How can a pair of helices grip a surface where acidic loop residues lie beside exposed nonpolar side chains? Charged groups are costly to take out of water unless they find partners, while nonpolar ones gain from being covered. This site, on a cyanovirin-N domain-containing protein from Botryobasidium botryosum FD-172 SS1, presents both.

Target sequence: MSFVDSSRDVHLDLDSVVLRAACQNEDGEWNESAFYLNHVLGNINGEFQWGEEDFSSSASDVRLEGDVLYATLQRVDGSLHHDAQICLGDRIRNINGGLVYVRCY

Starting 64-residue minibinder: SKEIEDLLKTLGMSYRVFNNLVKYAERAYEKGDIKRAERAVEYVKTNLEFIIYVIEKILELLNQ

Modelled complex:
């Protein structure tokens, strides 16, 4: 289950590359939550990589559609991977109104 | 010039790629993932070659 199914106003703050949403807690209240994607995502040779960091320092055209993050990522040889993508719902969960990163199962 | 400005932006981005590749290699080695560490170091080498290429291109244009 993706965090988007229990959240509203899901968007990406492009200046800080922060995932923002109003996430529903266990009491049914909507909590404003923010998650710094650069803390858990890197760019390794033009591909998003969980458990790394700072992907946005070598990215452009960063955007969010639903729970899928898109960007143009620079490869090690200088070529560009246009429309690289990763599903944030795979590792970002809403736990009691807070967006949290969960390592692989 | 516009061309030099674009190359300087590329150089800056490539430097950040380089820095993060070194961290990736260090993490792989610390985890004992020797195959990943080897691949990461090869990525560092490839990226350094590109960085040098960009620097040489900039210097060529500045010397015109």
């Amino acid at each position: 289950m993706s965090f988007v199914d229990s959240s509203r106003d899901v968007h990406l703050d492009l200046d800080s590359v922060v995932l923002r949403a109003a996430c529903q807690n266990e009491d049914g209240e909507w909590n404003e939550s923010a998650f710094y994607l650069n803390h858990v995502l890197g760019n390794i040779n033009g591909e998003f990589q969980w458990g790394e960091e700072d992907f946005s320092s070598s990215a452009s055209d960063v955007r969010l559609e639903g729970d899928v993050l898109y960007a143009t990522l620079q490869r090690v040889d200088g070529s560009l991977h246009h429309d690289a993508q990763i599903c944030l719902g795979d590792r970002i969960r809403n736990i009691n109104g807070g967006l949290v990163y969960v390592r692989c199962y | 010039s516009k061309e030099i400005e674009d190359l300087l932006k590329t150089l800056g981005m490539s430097y950040r790629v380089f820095n993060n590749l070194v961290k990736y290699a260090e993490r792989a080695y610390e985890k004992g993932d020797i195959k990943r560490a080897e691949r990461a170091v090869e990525y560092v080498k490839t990226n350094l070659e590109f960085i040098i290429y960009v620097i040489e291109k900039i210097l060529e244009l500045l010397n015109q």

Structures and outcomes here are computed, not measured, so read every binding effect as a prediction. Each variant is made from, and compared with, the best design so far, the incumbent. Replacements are always in the binder.

## Variant 1

Binder N20 hydrogen-bonds to target D54 and S57, L21 touches target V76, and Y43 covers target I44, N45 and V76. What do N20→Y, L21→D and Y43→A do?

They are predicted to be strongly deleterious, leaving no reliable pose. Shrinking one nonpolar partner of V76 and charging another probably hurts, as may losing the asparagine's bonds.

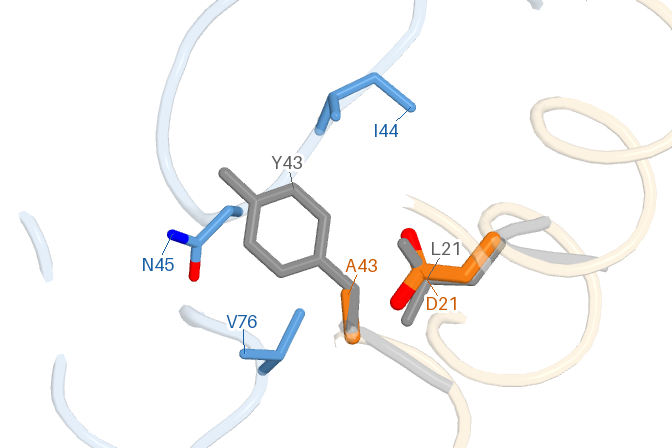
Y43→A and L21→D on the incumbent's pose, with old side chains gray, new ones orange, and target I44, N45 and V76 blue. Here and below, any dashes link polar atoms that lie close in one sampled model; the text follows the consensus of the predictions, so the two can differ.

## Variant 2

R16 touches target S57 and hydrogen-bonds to its backbone, while Y43 covers target I44, N45 and V76. What follows from R16→L and Y43→W?

The pair is predicted to be deleterious, and the binder's placement becomes uncertain. Leucine cannot supply arginine's hydrogen bond, and tryptophan may fit poorly.

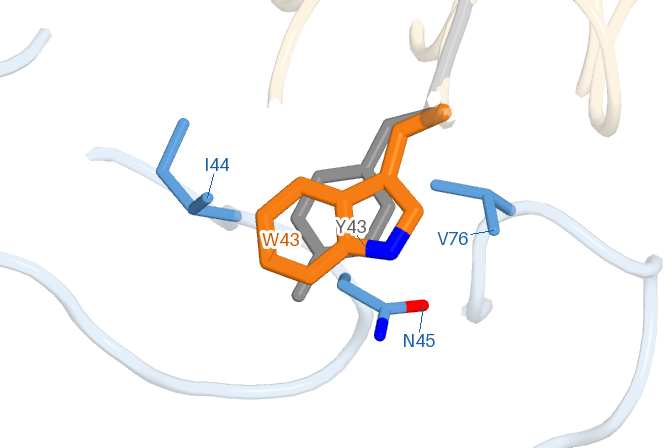
Y43→W beside target I44, N45 and V76.

## Variant 3

M13 meets target S58 and Q74, F18 has no steady partner, and N47 hydrogen-bonds to the backbone of target V76. How do M13→N, F18→R and N47→I fare?

A deleterious effect is predicted. Without a trustworthy pose, no single replacement can be blamed.

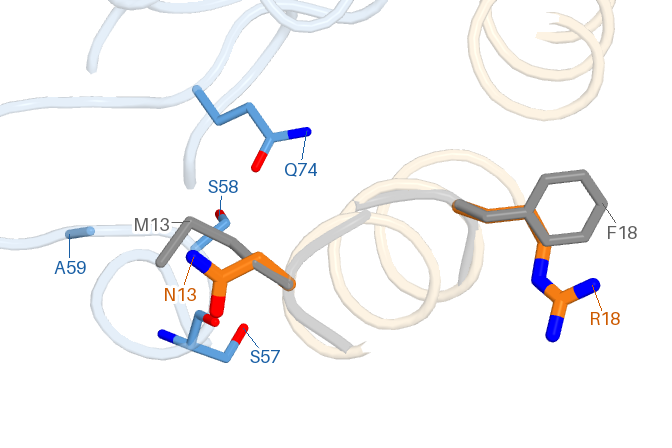
M13→N and F18→R, with target S57, S58 and Q74.

## Variant 4

T10 grazes target Q74, N20 bonds to target D54 and S57, and F50 lies against target D77 and G78. What about T10→A, N20→D and F50→V?

This set is predicted to be strongly deleterious, with no convincing complex. Aspartate may repel D54, and valine may be too short to replace the ring.

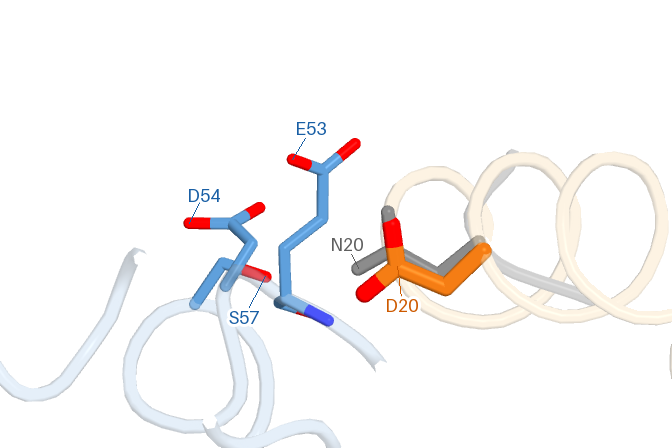
N20→D on the incumbent's pose, near target E53, D54 and S57.

## Variant 5

M13 contacts target S58 and Q74, and Y24 contacts target I44 and E52. What happens with M13→K and Y24→K?

The prediction is strongly deleterious, and the pose is unresolved. Despite nearby acids, lysines may be poor substitutes for these packing surfaces.

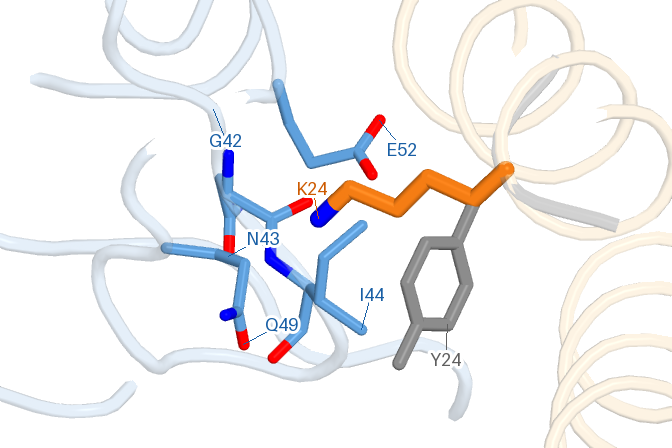
Y24→K on the incumbent's pose, near target N43, I44 and E52.

## Variant 6

L21, Y43 and N47 all touch target V76. What results from L21→M, Y43→D and N47→R?

Together they are predicted to be highly deleterious. No dependable pose emerges, plausibly because charges around a valine are expensive to bury.

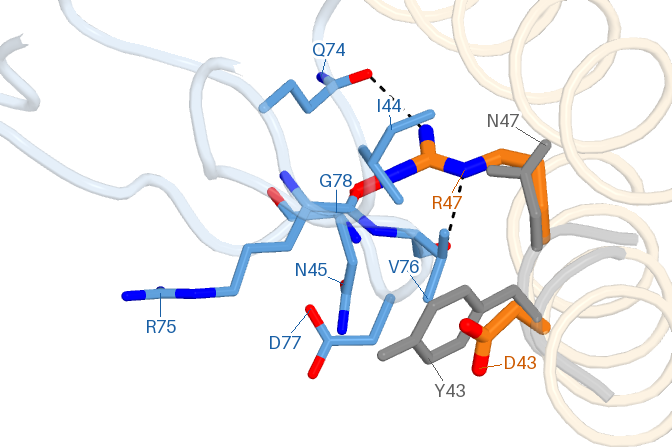
N47→R and Y43→D near target I44, N45, V76 and D77.

## Variant 7

L21 and Y43 share target V76 as a partner. How does the design respond to L21→K and Y43→R?

The effect is predicted to be strongly deleterious, without a settled pose. Variants with either charge here have now lost, suggesting that this patch prefers nonpolar cover.

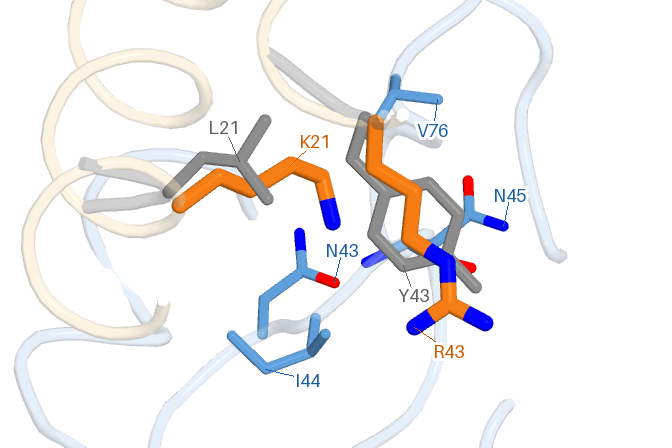
Y43→R and L21→K on the incumbent's pose, near target I44, N45 and V76.

## Variant 8

R27 forms salt bridges with target E52 and E53, Y43 covers target I44, N45 and V76, and T46 touches target V76 and D77. What do R27→N, Y43→S and T46→R bring?

They are predicted to be severely deleterious. The binder cannot be placed confidently, perhaps because charge pairing and ring packing disappear together.

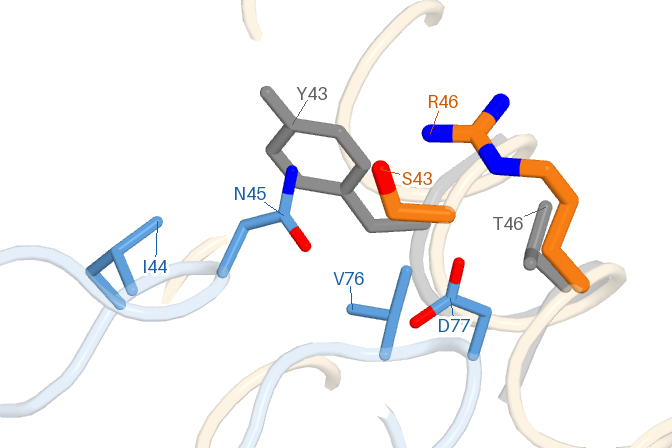
Y43→S and T46→R beside target I44, N45, V76 and D77.

## Variant 9

N47 bonds to the backbone of target V76, and F50 rests on target D77 and G78. How do N47→H and F50→W compare?

They are predicted to be deleterious. Both new residues keep those contacts, but binder M13 and S14 lose target Q74, and M13 shifts from target S58 to S57. The larger side chains may nudge the binder aside.

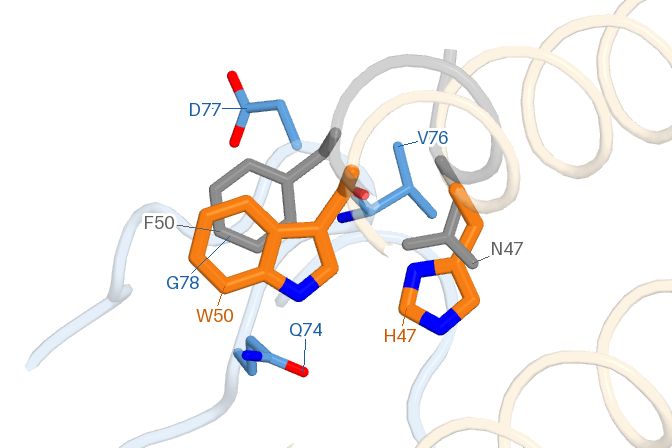
F50→W and N47→H with target Q74, V76, D77 and G78.

## Variant 10

R36 and R39, in the second helix, make no steady target contact. What comes of R36→K and R39→K?

The pair is predicted to be strongly beneficial, and this variant becomes the incumbent. Neither lysine engages the target steadily. Elsewhere, binder R16 gains a salt bridge to target D54, while V17 and R27 lose packing against target Q74 and E53, respectively. The benefit seems indirect, and the contacts do not clearly explain its size.

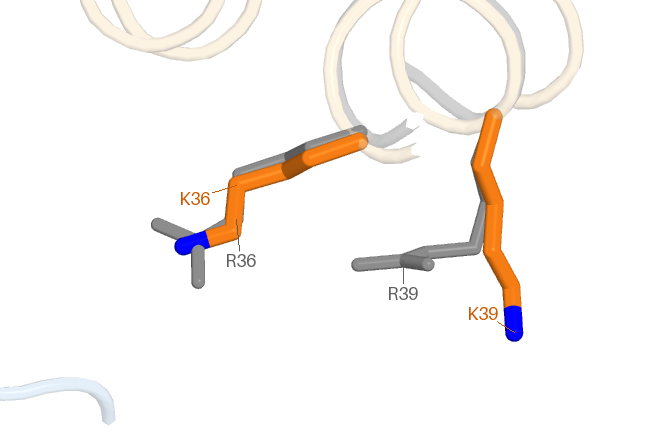
R36→K and R39→K, with no target residue close enough to draw.

## Variant 11

Y29 in the first helix and E56 in the second also lack steady target partners. What is the effect of Y29→L and E56→K?

It is predicted to be beneficial, so both are carried forward. No contact change explains this, although added positive charge might suit the acidic site from a distance.

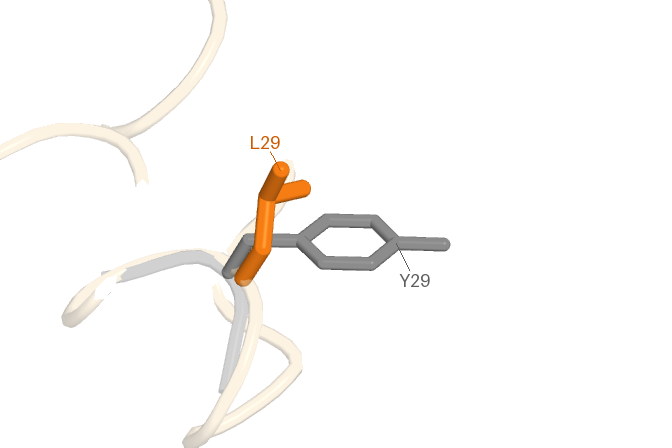
Y29→L, with no target residue close enough to draw.

## Variant 12

L21 touches target V76, and Y24 lies against target I44 and E52. Where do L21→M and Y24→W lead?

The predicted outcome is deleterious. M21 adds contact with I44 and W24 a hydrogen bond to E52, but binder R16 and N20 lose their bonds to target D54, and K23 its salt bridge to target E53. Those losses probably outweigh the gains.

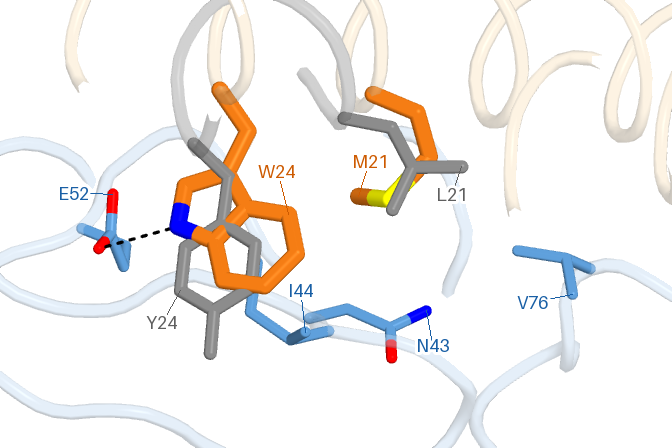
Y24→W and L21→M near target I44, E52 and V76.

## Variant 13

L8 has no steady target contact, while V17 and N47 touch target V76, N47 also bonding to its backbone. What do L8→I, V17→I and N47→I do?

They are predicted to be beneficial and join the incumbent. I17 now meets target S58 and Q74, I47 rests against V76 without the hydrogen bond, and binder L21 loses steady contact with V76. Nonpolar packing may repay the lost bond, though no replacement is isolated. N47→I also appears in variant 3, so a losing set can contain a usable replacement.

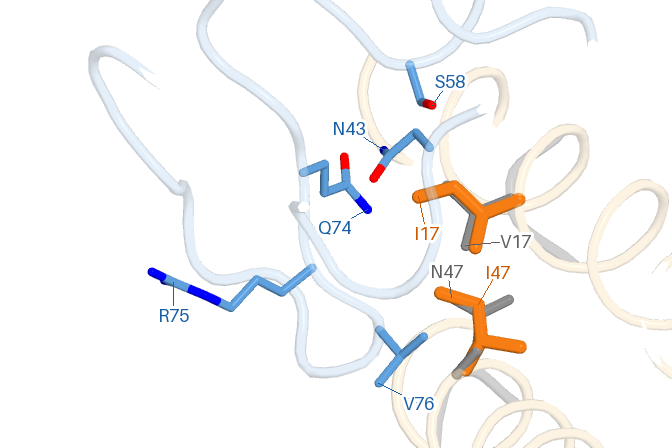
V17→I and N47→I with target S58, Q74 and V76.

## Variant 14

N20 bonds to target D54, L21 now only brushes target I44 and V76, and Y24 covers target I44 and E52. What follows from N20→D, L21→A and Y24→R?

The combination is predicted to be strongly deleterious. R24 forms a salt bridge with E52, but neither it nor binder Y43 covers I44, and A21 has no steady partner. D20 bonds to target S57 yet sits near the like-charged D54, and binder R16 and K23 lose their salt bridges. Repulsion and lost packing probably both contribute.

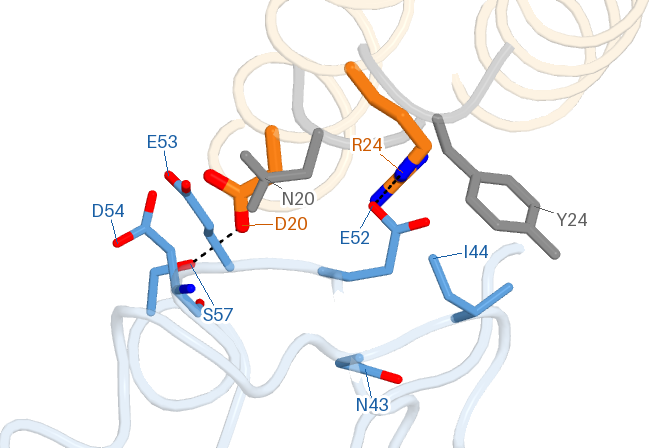
Y24→R and N20→D near target I44, E52, D54 and S57.

## Variant 15

R27 pairs with target E52 and E53, while Y43 and T46 both press against target V76. How do R27→H, Y43→N and T46→W fare?

A strongly deleterious effect is predicted, with no credible pose. Mostly neutral histidine probably gives up the salt bridges, asparagine offers less cover, and tryptophan may crowd the target loop.

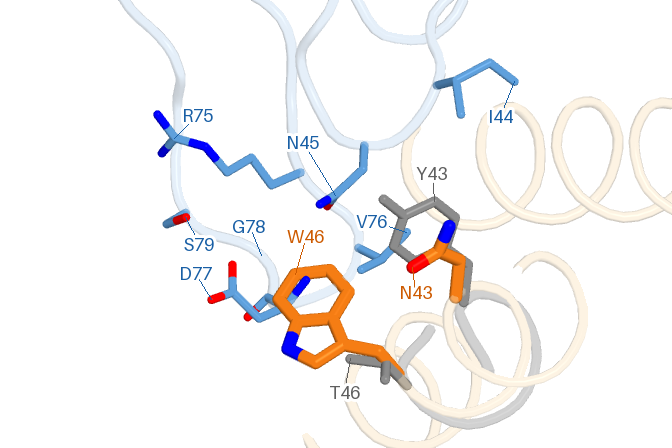
T46→W and Y43→N on the incumbent's pose, near target I44, N45, V76 and D77.

## Variant 16

Y24 contacts target I44 and E52, and F50 contacts target D77 and G78. What about Y24→M and F50→K?

These are predicted to be highly deleterious. M24 keeps both partners, but K50 touches only G78, forming no salt bridge with D77. Binder S14 loses its bond to target Q74, though K36 gains a bridge to target E52. Flat rings may cover these surfaces better than flexible chains.

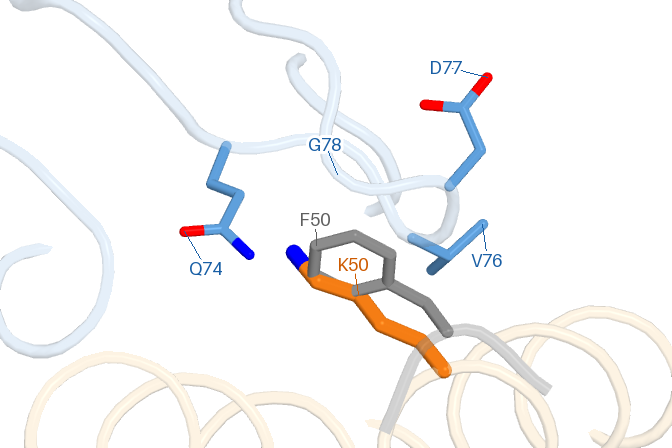
F50→K beside target Q74, V76, D77 and G78.

## Variant 17

S14 hydrogen-bonds to target Q74, and R16 pairs with target D54 while touching target S57. What happens with S14→H and R16→H?

The change is predicted to be strongly deleterious. H14 has no steady partner and H16 retains only S57, so the missing polar links are the likely cause.

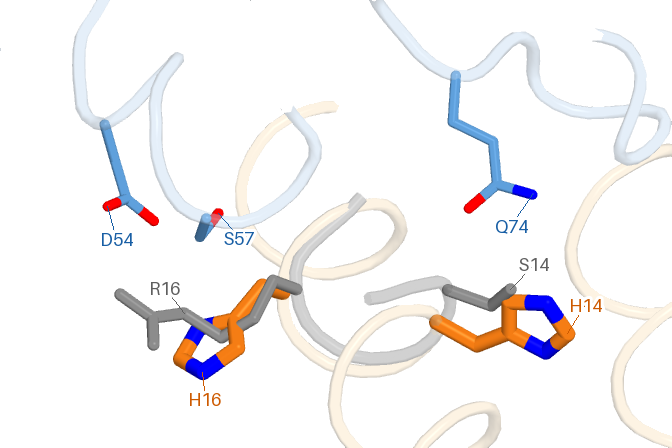
R16→H and S14→H near target D54, S57 and Q74.

## Variant 18

M13 rests on target S58, and K23 forms a salt bridge with target E53. What results from M13→L and K23→L?

This variant is predicted to be strongly deleterious. Both leucines touch the same partners, but L23 cannot balance the charge of E53. That probably matters, although M13→L may contribute.

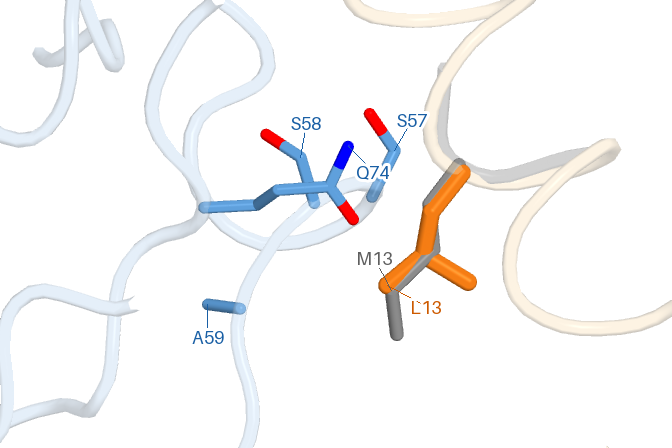
M13→L beside target S57, S58 and Q74.

## What the target wants

The best design overall is variant 13, carrying L8→I, V17→I, Y29→L, R36→K, R39→K, N47→I and E56→K. Together these are predicted to be strongly beneficial relative to the start.

Final sequence: SKEIEDLIKTLGMSYRIFNNLVKYAERALEKGDIKKAEKAVEYVKTILEFIIYVIKKILELLNQ

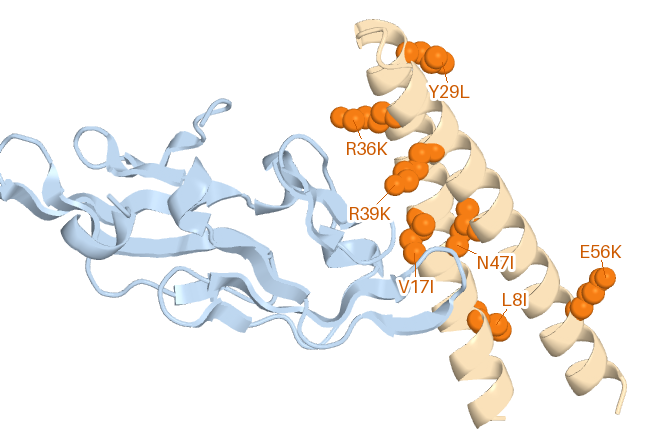
The final complex, with the target pale blue, the binder pale orange and side chains that differ from the start as orange spheres.

The predictions favor a first helix that complements the target's acidic loop: positive R16, K23 and R27 facing target D54, E53 and E52, with neutral N20 bonding to D54. Small, polar S14 bonds to target Q74, while M13 and I17 supply nonpolar packing at target S58.

They also favor aromatic Y24 and Y43 over target I44, uncharged Y43, T46 and I47 around target V76, and F50 against target D77 and G78. Away from the interface, they prefer the lysine pair at binder positions 36 and 39 to arginines.

Because replacements come in groups, these individual preferences are inferences. The predictions argue against placing charges around target V76, setting an acid beside target D54, removing or enlarging the interface rings, and giving up the salt bridges to the acidic loop.